# Fitting a minibinder to ribosomal protein S12

A protein surface that mixes charged side chains, nonpolar patches and exposed backbone poses a problem of compensation. A binder gains by shielding the nonpolar groups from water, but any polar group buried along with them needs a new partner. The target here, 40S ribosomal protein S12 from Lygus hesperus, presented such a surface to a 92-residue minibinder.

Target sequence: MQNEQEDKQFTIDELRVVVRNSQLCNGLARGLHECVKTIDRSQGHLCILNAGLSEDNYKRVIKALCAKRNVPIVYVNSNMVLGEMVGLARLKPDGTPAKIVKCSCAVIREWGIESEARQAVSKGISASTEIFL

Starting binder sequence: GPEVVKQRKKELFIRLFREFRRDNSDVYDIFYQILRDTTTTTTTRTTTTGTTHTTQTQAIQVLIGIFQAFAEEEMEAREAEEELRRLRRRSS

Here is the predicted structure of the unmutated complex.
Amino acid sequence: MQNEQEDKQFTIDELRVVVRNSQLCNGLARGLHECVKTIDRSQGHLCILNAGLSEDNYKRVIKALCAKRNVPIVYVNSNMVLGEMVGLARLKPDGTPAKIVKCSCAVIREWGIESEARQAVSKGISASTEIFL
Amino acid sequence: GPEVVKQRKKELFIRLFREFRRDNSDVYDIFYQILRDTTTTTTTRTTTTGTTHTTQTQAIQVLIGIFQAFAEEEMEAREAEEELRRLRRRSS
């Protein structure tokens, strides 16, 4: 078959679908503390980590723990993007977007409802243990 | 003030490590590995500054940096949740 798909990783929009489905089934850990606990307990299927933070030491903790627990990591470039993705966006009193609370890390404990986005993400993390979006 | 903030960070550090040790043993080993790697790098630089406890000071700064990131994120998330609760009083 000549039309092997290009070696495309999944997109940020596909990740958003997967994260939302995890959130809807209460399967999403958010924030550094909860994420570390989830990964260490071997309950994590995918770790989403912000690559854009200047302080690297907590990232070294997360990366080492994911390696020890065989949890793949997807890096996003902004903690604002991750914060919005995991539902830490606050609205102004008039209902318009005002503030997105930064989030450095999220971990999927439960995938939730199946989707084509989930299949794309699963294919990507099977091919590589670290993916940069 | 500043002394209250420093004491609160110390209390948060102790609480987080106790939680990790109670629930998770491998996190403690990872902290030691990071500190060991940092210590090795520092040993090659001690001749310039003349500090005999440079290795210990750097290890403490690494741990403080980790916990500052944890605490800041947790406090911001709590503030966001409180503000959202106030906005939910919009009823009709």

All structures, and all gains, losses and ties in binding, were computed rather than measured. Each mutant was made from the best design so far, called the running best, and compared with it. Changes always refer to the binder, and the target's residues are identified as such.

## Ala80Phe

Versus the starting design, the Ala80Phe mutant was predicted to be the stronger binder. With alanine at this helix 3 position, the binder had no well-defined placement on the target. Phenylalanine settled against target Leu88, Ala89, Arg90, Lys99 and Val101. These loop residues offered nonpolar surface, including the hydrocarbon stems of arginine and lysine, which a ring could presumably cover better than a methyl group. The mutant became the running best.

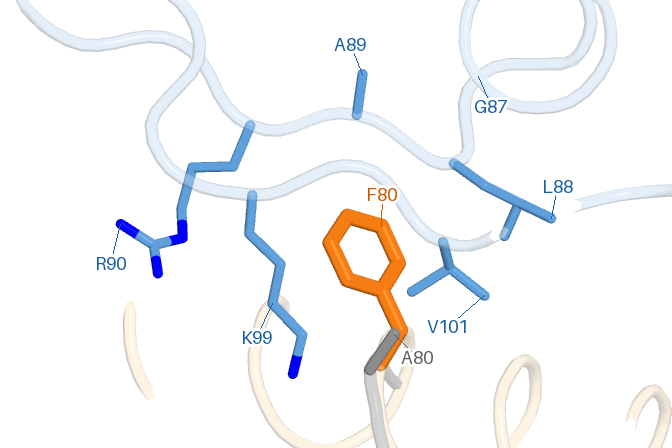
Ala80Phe near target Leu88, Arg90, Lys99 and Val101, with the old side chain gray, the new one orange and the target's residues blue. Each close-up shows one of several predicted models, with close polar atoms joined by dashes; the text counts only contacts that most of the models share.

## Glu73Asn/Glu76Leu

The computed affinity of Glu73Asn/Glu76Leu trailed far behind that of the running best. Binder Glu73, on helix 3, had hydrogen-bonded to the backbone of target Leu32 and Ser104 and to that serine's side chain, whereas binder Glu76 had only grazed target Val101. The mutant could not be placed reliably. Shortening and neutralizing residue 73 seemed the likelier cause, although the paired changes left this open.

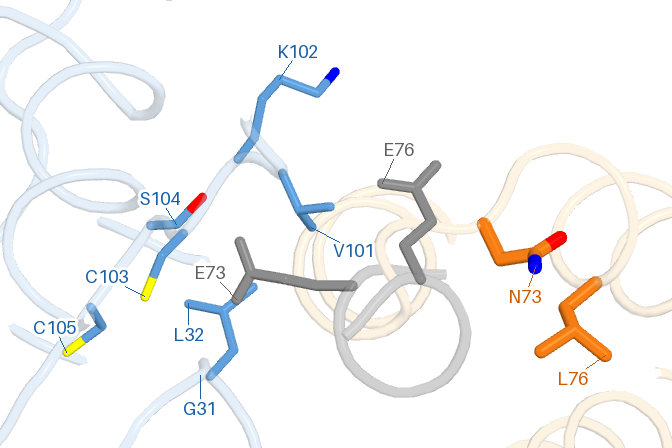
Glu73Asn/Glu76Leu laid onto the earlier design's pose, near target Leu32, Val101 and Ser104.

## Val27Thr

With Val27Thr, the binder was expected to bind about equally well. Valine on helix 2 had rested against target Val36 and Asp40. Threonine, similar in shape but bearing a hydroxyl, kept the first contact and hydrogen-bonded to the aspartate. Nearby binder residues gained packing while helix 1 lost contacts with target His33 and Lys37, apparently an even trade. The change was not kept.

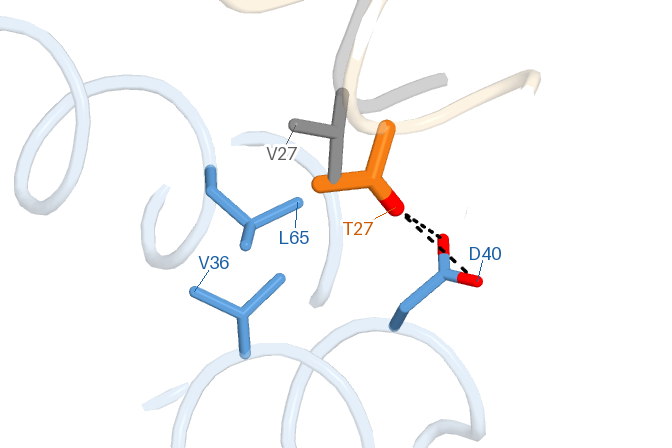
Val27Thr beside target Val36, Asp40 and Leu65.

## Glu73Ala

Glu73Ala made the binder a far looser predicted partner for the target. Alanine could not replace the glutamate's hydrogen bonds to target Leu32 and Ser104, and no dependable binding arrangement emerged. Since alanine suits helices well, this single change pointed to the missing side chain as the cause.

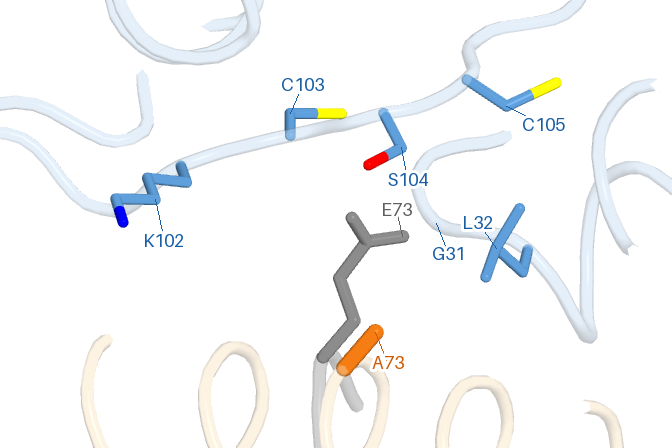
Glu73Ala beside target Leu32, Cys103 and Ser104.

## Phe20Arg

Under Phe20Arg, the modelled interface became neither appreciably stronger nor weaker. The helix 1 phenylalanine had touched target His33 and Val36, while arginine found no lasting partner. The binder shifted, giving up other helix 1 contacts but bringing its Val27 against target His33 and Lys37 and its Ile30 against target Val36. Helix 2 may thus have compensated. The running best was retained.

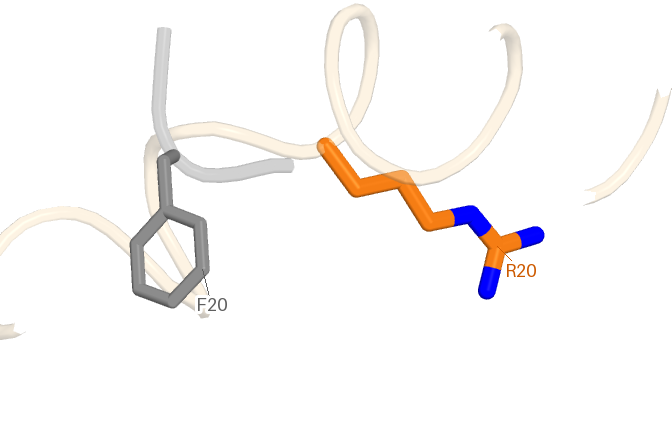
Phe20Arg, with the old binder laid onto the new pose and no target residue near enough to draw.

## Glu73Pro

Versus the running best, the Glu73Pro mutant was predicted to be much the weaker binder. Proline removed the carboxylate that had engaged target Leu32 and Ser104, and the complex lost its definition. It may also have distorted helix 3, but the alanine result suggested that losing glutamate was sufficient.

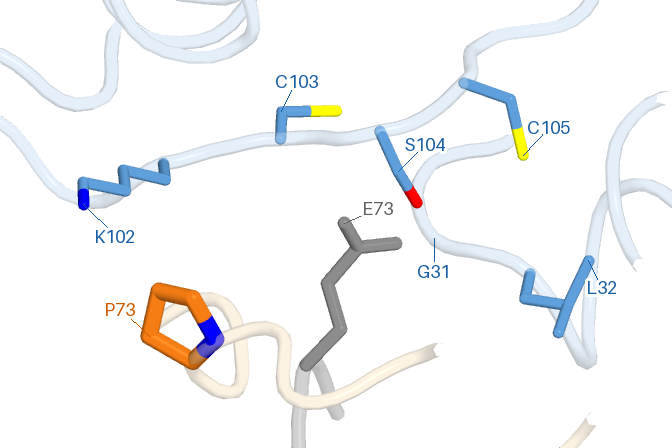
Glu73Pro near target Gly31, Leu32 and Ser104.

## Ala77Pro

The estimated affinity conferred by Ala77Pro fell far below that of the running best. Alanine had sat against target Leu88, and the mutant had no reliable placement. Proline lacks the amide hydrogen needed for helical bonding, so it probably disturbed helix 3 between binder Glu73 and Phe80.

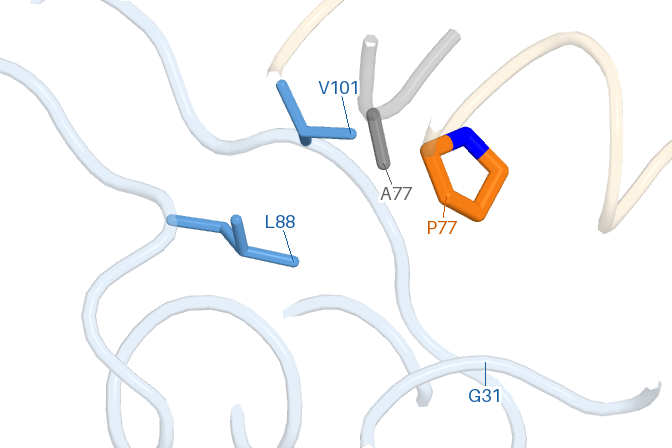
Ala77Pro near target Gly31, Leu88 and Val101.

## Thr41Arg/Glu74Asp/Leu84Glu

With Thr41Arg/Glu74Asp/Leu84Glu, the binder was predicted to bind about as well as before. Its loop residue 41 made no persistent contact in either form, and Asp74 preserved the glutamate's hydrogen bond to target His33. At position 84, packing against target Arg90 gave way to a salt bridge, while binder Phe80 lost touch with that arginine. These effects may have cancelled, and none of the changes was carried forward.

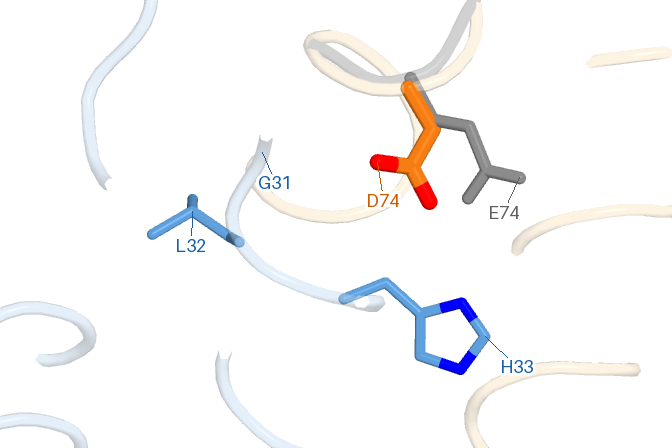
Glu74Asp beside target Gly31, Leu32 and His33.

## Leu16Ala

Leu16Ala left the binder an essentially unchanged partner in computed affinity. Leucine had leaned on target His33, which alanine did not steadily reach. As the binder moved, its Glu19 and Phe20 also left that histidine, but its Asn24 hydrogen-bonded there and helix 2 gained packing against target Leu32 and Asp40. Helix 1 contacts again appeared replaceable. The running best kept leucine.

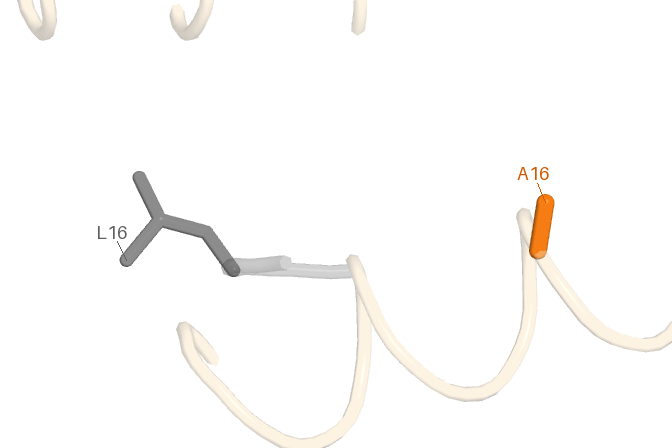
Leu16Ala, with the old binder laid onto the new pose and no target residue close enough to show.

## Glu19Tyr/Phe20His/Ile66His

Under Glu19Tyr/Phe20His/Ile66His, the predicted interface became weaker. Binder Glu19 had formed a hydrogen bond with target His33 and a salt bridge with target Lys37. Binder Phe20 had covered target His33 and Val36, and binder Ile66 had met target Asn57. The mutant's position was uncertain. Removing a charge while making two hydrophobic residues more polar may have been too much together, but no single change could be blamed.

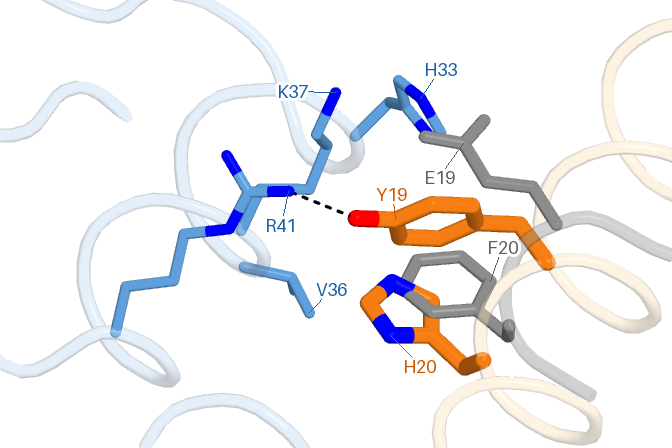
Glu19Tyr/Phe20His near target His33, Val36 and Lys37.

## Glu19Val/Asp29Ile/Phe80Tyr

Versus the running best, Glu19Val/Asp29Ile/Phe80Tyr was computed to be the weaker binder. No convincing complex formed. Valine could not reproduce the glutamate's bonds to target His33 and Lys37, while binder Asp29 had only brushed target Lys68. Tyrosine added a hydroxyl to the ring that had nestled by target Leu88 and Val101. Burying it could have been costly, though that effect was not isolated.

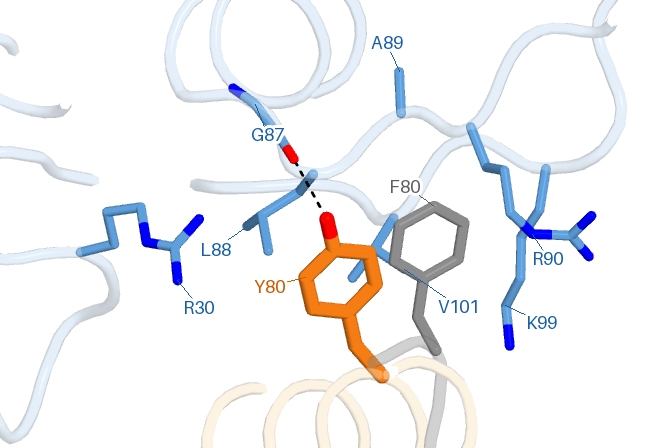
Phe80Tyr among target Leu88, Ala89, Arg90, Lys99 and Val101.

## Glu19Tyr/Ala69Leu/Glu76Asp

The predicted affinity of Glu19Tyr/Ala69Leu/Glu76Asp trailed that of the running best. The mutant lacked the glutamate that had paired with target Lys37, and it had no settled orientation. Binder Ala69 had lain at the edge of contact with target Leu32 and Tyr58, so leucine might have crowded them. Aspartate at position 76, near target Val101, might have made the helix less stable. These possibilities could not be separated.

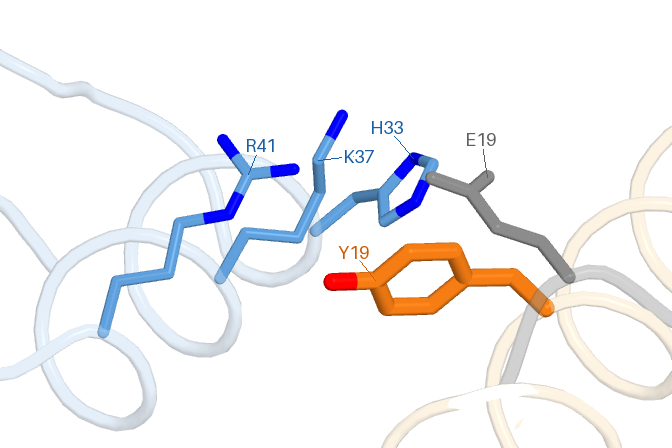
Glu19Tyr near target His33, Lys37 and Arg41.

## Phe31Met/Leu84Glu/Arg88Glu

With Phe31Met/Leu84Glu/Arg88Glu, the binder was expected to bind better. On helix 2, phenylalanine had contacted target Val61, whereas flexible methionine also reached target Leu32 and Val36. Binder Glu84 replaced leucine's packing with a salt bridge to target Arg90, and binder residue 88 had no steady contact before or after. The binder shifted, gaining helix 2 contacts and losing some from helix 1.

Leu84Glu had already appeared in a neutral mutant, which made methionine's fit a plausible contributor, but extra negative charge near a basic target loop could also have helped. All three changes entered the running best.

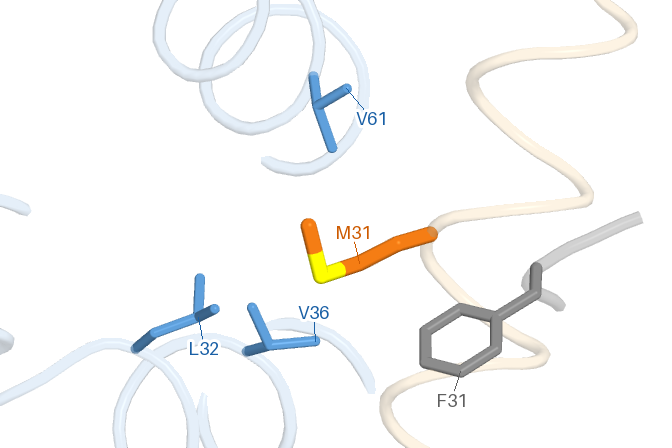
Phe31Met near target Leu32, Val36 and Val61, with the old binder laid onto the new pose.

## Phe20Thr

Phe20Thr gave the target a looser predicted partner. Phenylalanine had rested on target His33, and the smaller threonine made no sustained contact. The binder moved again, restoring contacts from its Leu16 and Glu19 but losing helix 2 packing against target Val36, Lys37 and Asp40. Arginine had been tolerated here earlier, so loss of the ring was an incomplete explanation. The altered background or threonine's low helix preference may have mattered.

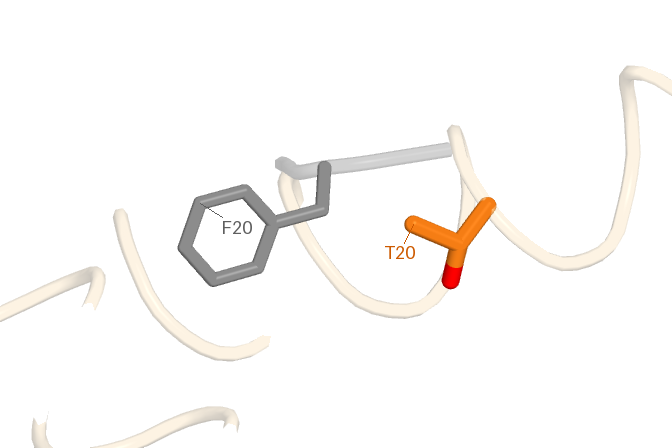
Phe20Thr, with the old binder laid onto the new pose and no target residue within drawing range.

## Phe80Trp

Under Phe80Trp, the modelled interface became weaker. Tryptophan retained contact with target Leu88, Ala89, Lys99 and Val101 but not Arg90, a contact that had been lost before without evident cost. The binder also shifted, and helix 2 gave up packing against target Val36, Lys37 and Asp40. The larger ring may have fitted only at the expense of the rest of the interface.

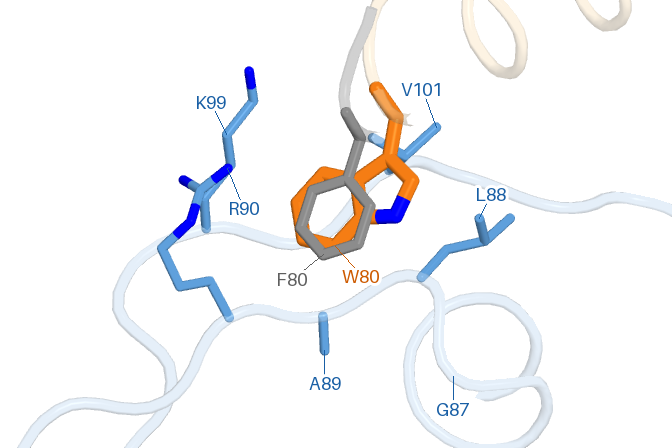
Phe80Trp among target Leu88, Ala89, Arg90, Lys99 and Val101.

## Asp23Leu/Thr42Ser/Glu73Arg

Versus the running best, Asp23Leu/Thr42Ser/Glu73Arg was predicted to be by far the weaker binder. Binder Asp23 had made no regular contact and Thr42 had only skimmed target Arg60, but binder Glu73 had bonded to the backbone and side chain of target Ser104. The mutant could not be positioned with confidence. Arginine put a long, positive hydrogen-bond donor in place of an acceptor, the likeliest cause given the earlier results at this position.

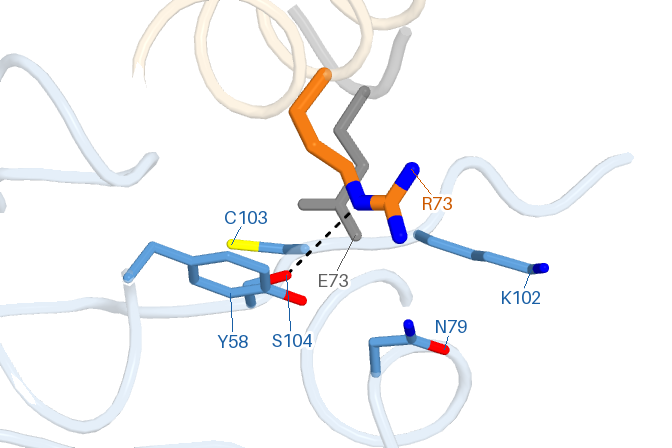
Glu73Arg near target Tyr58, Lys102, Cys103 and Ser104.

## Ile34Val/Glu76Ser/Ala77Ile

The computed affinity conferred by Ile34Val/Glu76Ser/Ala77Ile exceeded that of the running best. Binder Ile34 had touched target Val61, yet the smaller valine also reached target Asn57 and Arg60 as the binder repositioned. Binder Ser76 stayed marginal to target Val101, and Ile77 offered target Leu88 a larger nonpolar side chain than alanine had. Helix 1 regained contacts with target His33 and Lys37, while binder Val27 and Ile30 lost some of theirs.

A similar rearrangement had accompanied Phe20Thr, so better local packing seemed a likelier explanation than the movement itself. The three changes were carried forward together, their separate effects unknown.

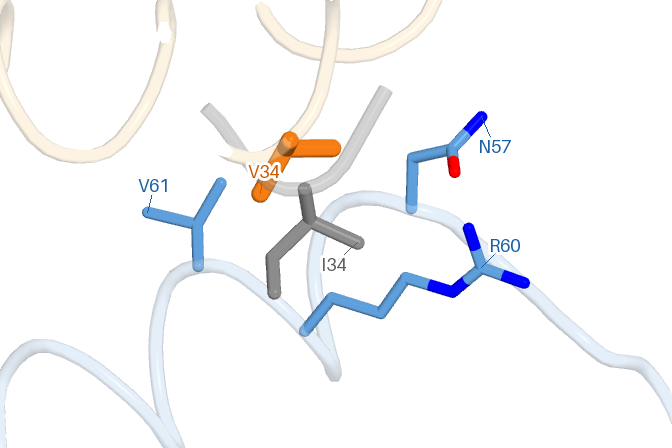
Ile34Val near target Asn57, Arg60 and Val61, with the old binder laid onto the new pose.

## Val5Arg/Asn24Met

With Val5Arg/Asn24Met, the binder was predicted to bind better. Its residue 5 had no stable target contact in either form. In the loop before helix 2, Asn24 had made a backbone hydrogen bond with target Arg69, whereas methionine lay against target Val36 and Lys37. Binder Val27 gained contact with target Leu65, and binder Arg22 no longer sat close to the like-charged target Arg41.

Added packing and reduced repulsion may have outweighed the losses, which included binder Phe20's contact with target Lys37 and binder Ser25's hydrogen bond to target Asp40. Both changes joined the running best.

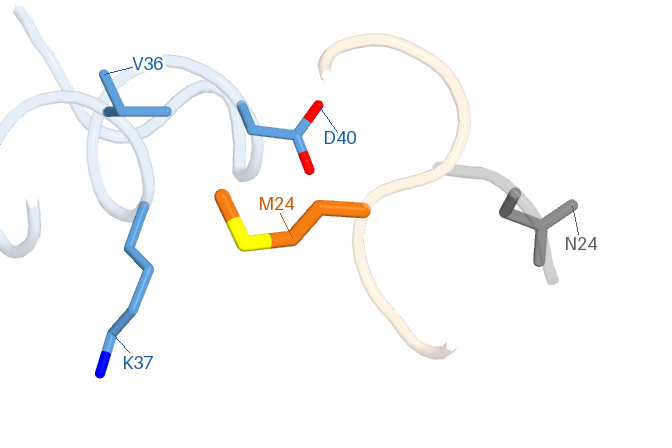
Asn24Met near target Val36, Lys37 and Asp40, with the old binder laid onto the new pose.

## Met24Leu/Met31Glu/Phe80Trp

Met24Leu/Met31Glu/Phe80Trp made the binder a looser partner in the prediction. Leucine at position 24 kept target Lys37 but exchanged target Val36 for Asp40. Glutamate at position 31 still met target Val61, placing a charged residue against a nonpolar one, and tryptophan lost the phenylalanine's contact with target Ala89. Any of these could have contributed, although only Phe80Trp had been unfavorable in a test of its own. The changes were discarded.

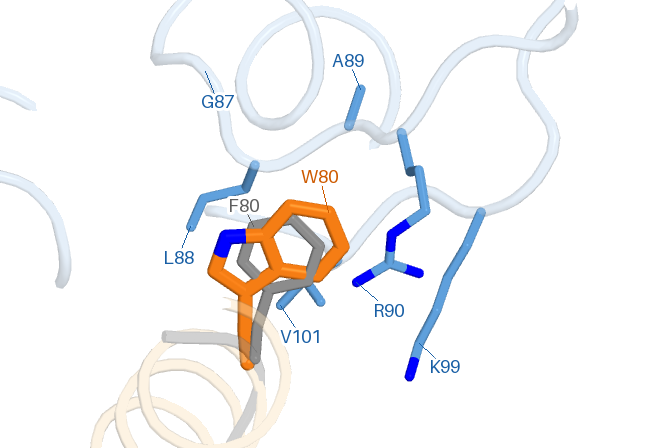
Phe80Trp near target Leu88, Ala89, Lys99 and Val101.

## The resulting design

The overall best was the design obtained with Val5Arg/Asn24Met. Relative to the start it carried Val5Arg/Asn24Met/Phe31Met/Ile34Val/Glu76Ser/Ala77Ile/Ala80Phe/Leu84Glu/Arg88Glu. It had a confidently modelled interface and was predicted to bind far better than the starting design.

Final binder sequence: GPEVRKQRKKELFIRLFREFRRDMSDVYDIMYQVLRDTTTTTTTRTTTTGTTHTTQTQAIQVLIGIFQAFAEEEMSIREFEEEERRLERRSS

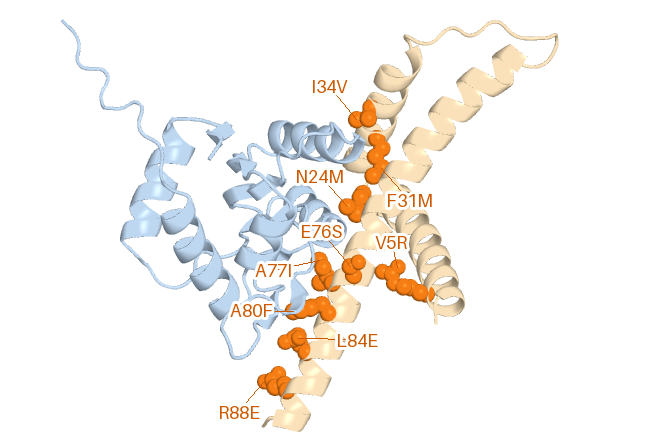
The whole final complex, with the target pale blue, the binder pale orange and the side chains that differ from the start as orange spheres.

## What the predictions favored

The clearest preferences lay on binder helix 3. The predictions favored glutamate at position 73, where it bonded to the backbone of target Leu32 and Ser104 and to the serine side chain. At position 80 they favored phenylalanine over both alanine and tryptophan for the patch around target Leu88, Ala89, Lys99 and Val101. Between these anchors, position 77 accommodated nonpolar alanine or isoleucine against target Leu88.

Support for the surrounding positions came mainly from combined changes and was less direct. The favored design set nonpolar side chains at binder positions 24, 27, 30, 31 and 34 along the target surface bearing Val36, Val61 and Leu65, with binder Phe70 against target Leu32, His33 and Val36. Glutamates at binder positions 81, 83 and 84 paired with the basic rim of target Arg30, Arg90 and Lys99. Helix 1 contacts were more exchangeable, although threonine at position 20 and every combination that replaced Glu19 lowered predicted binding.

Above all, the predictions argued against replacing binder Glu73, putting proline into the contacting stretch of helix 3, or enlarging the ring at position 80.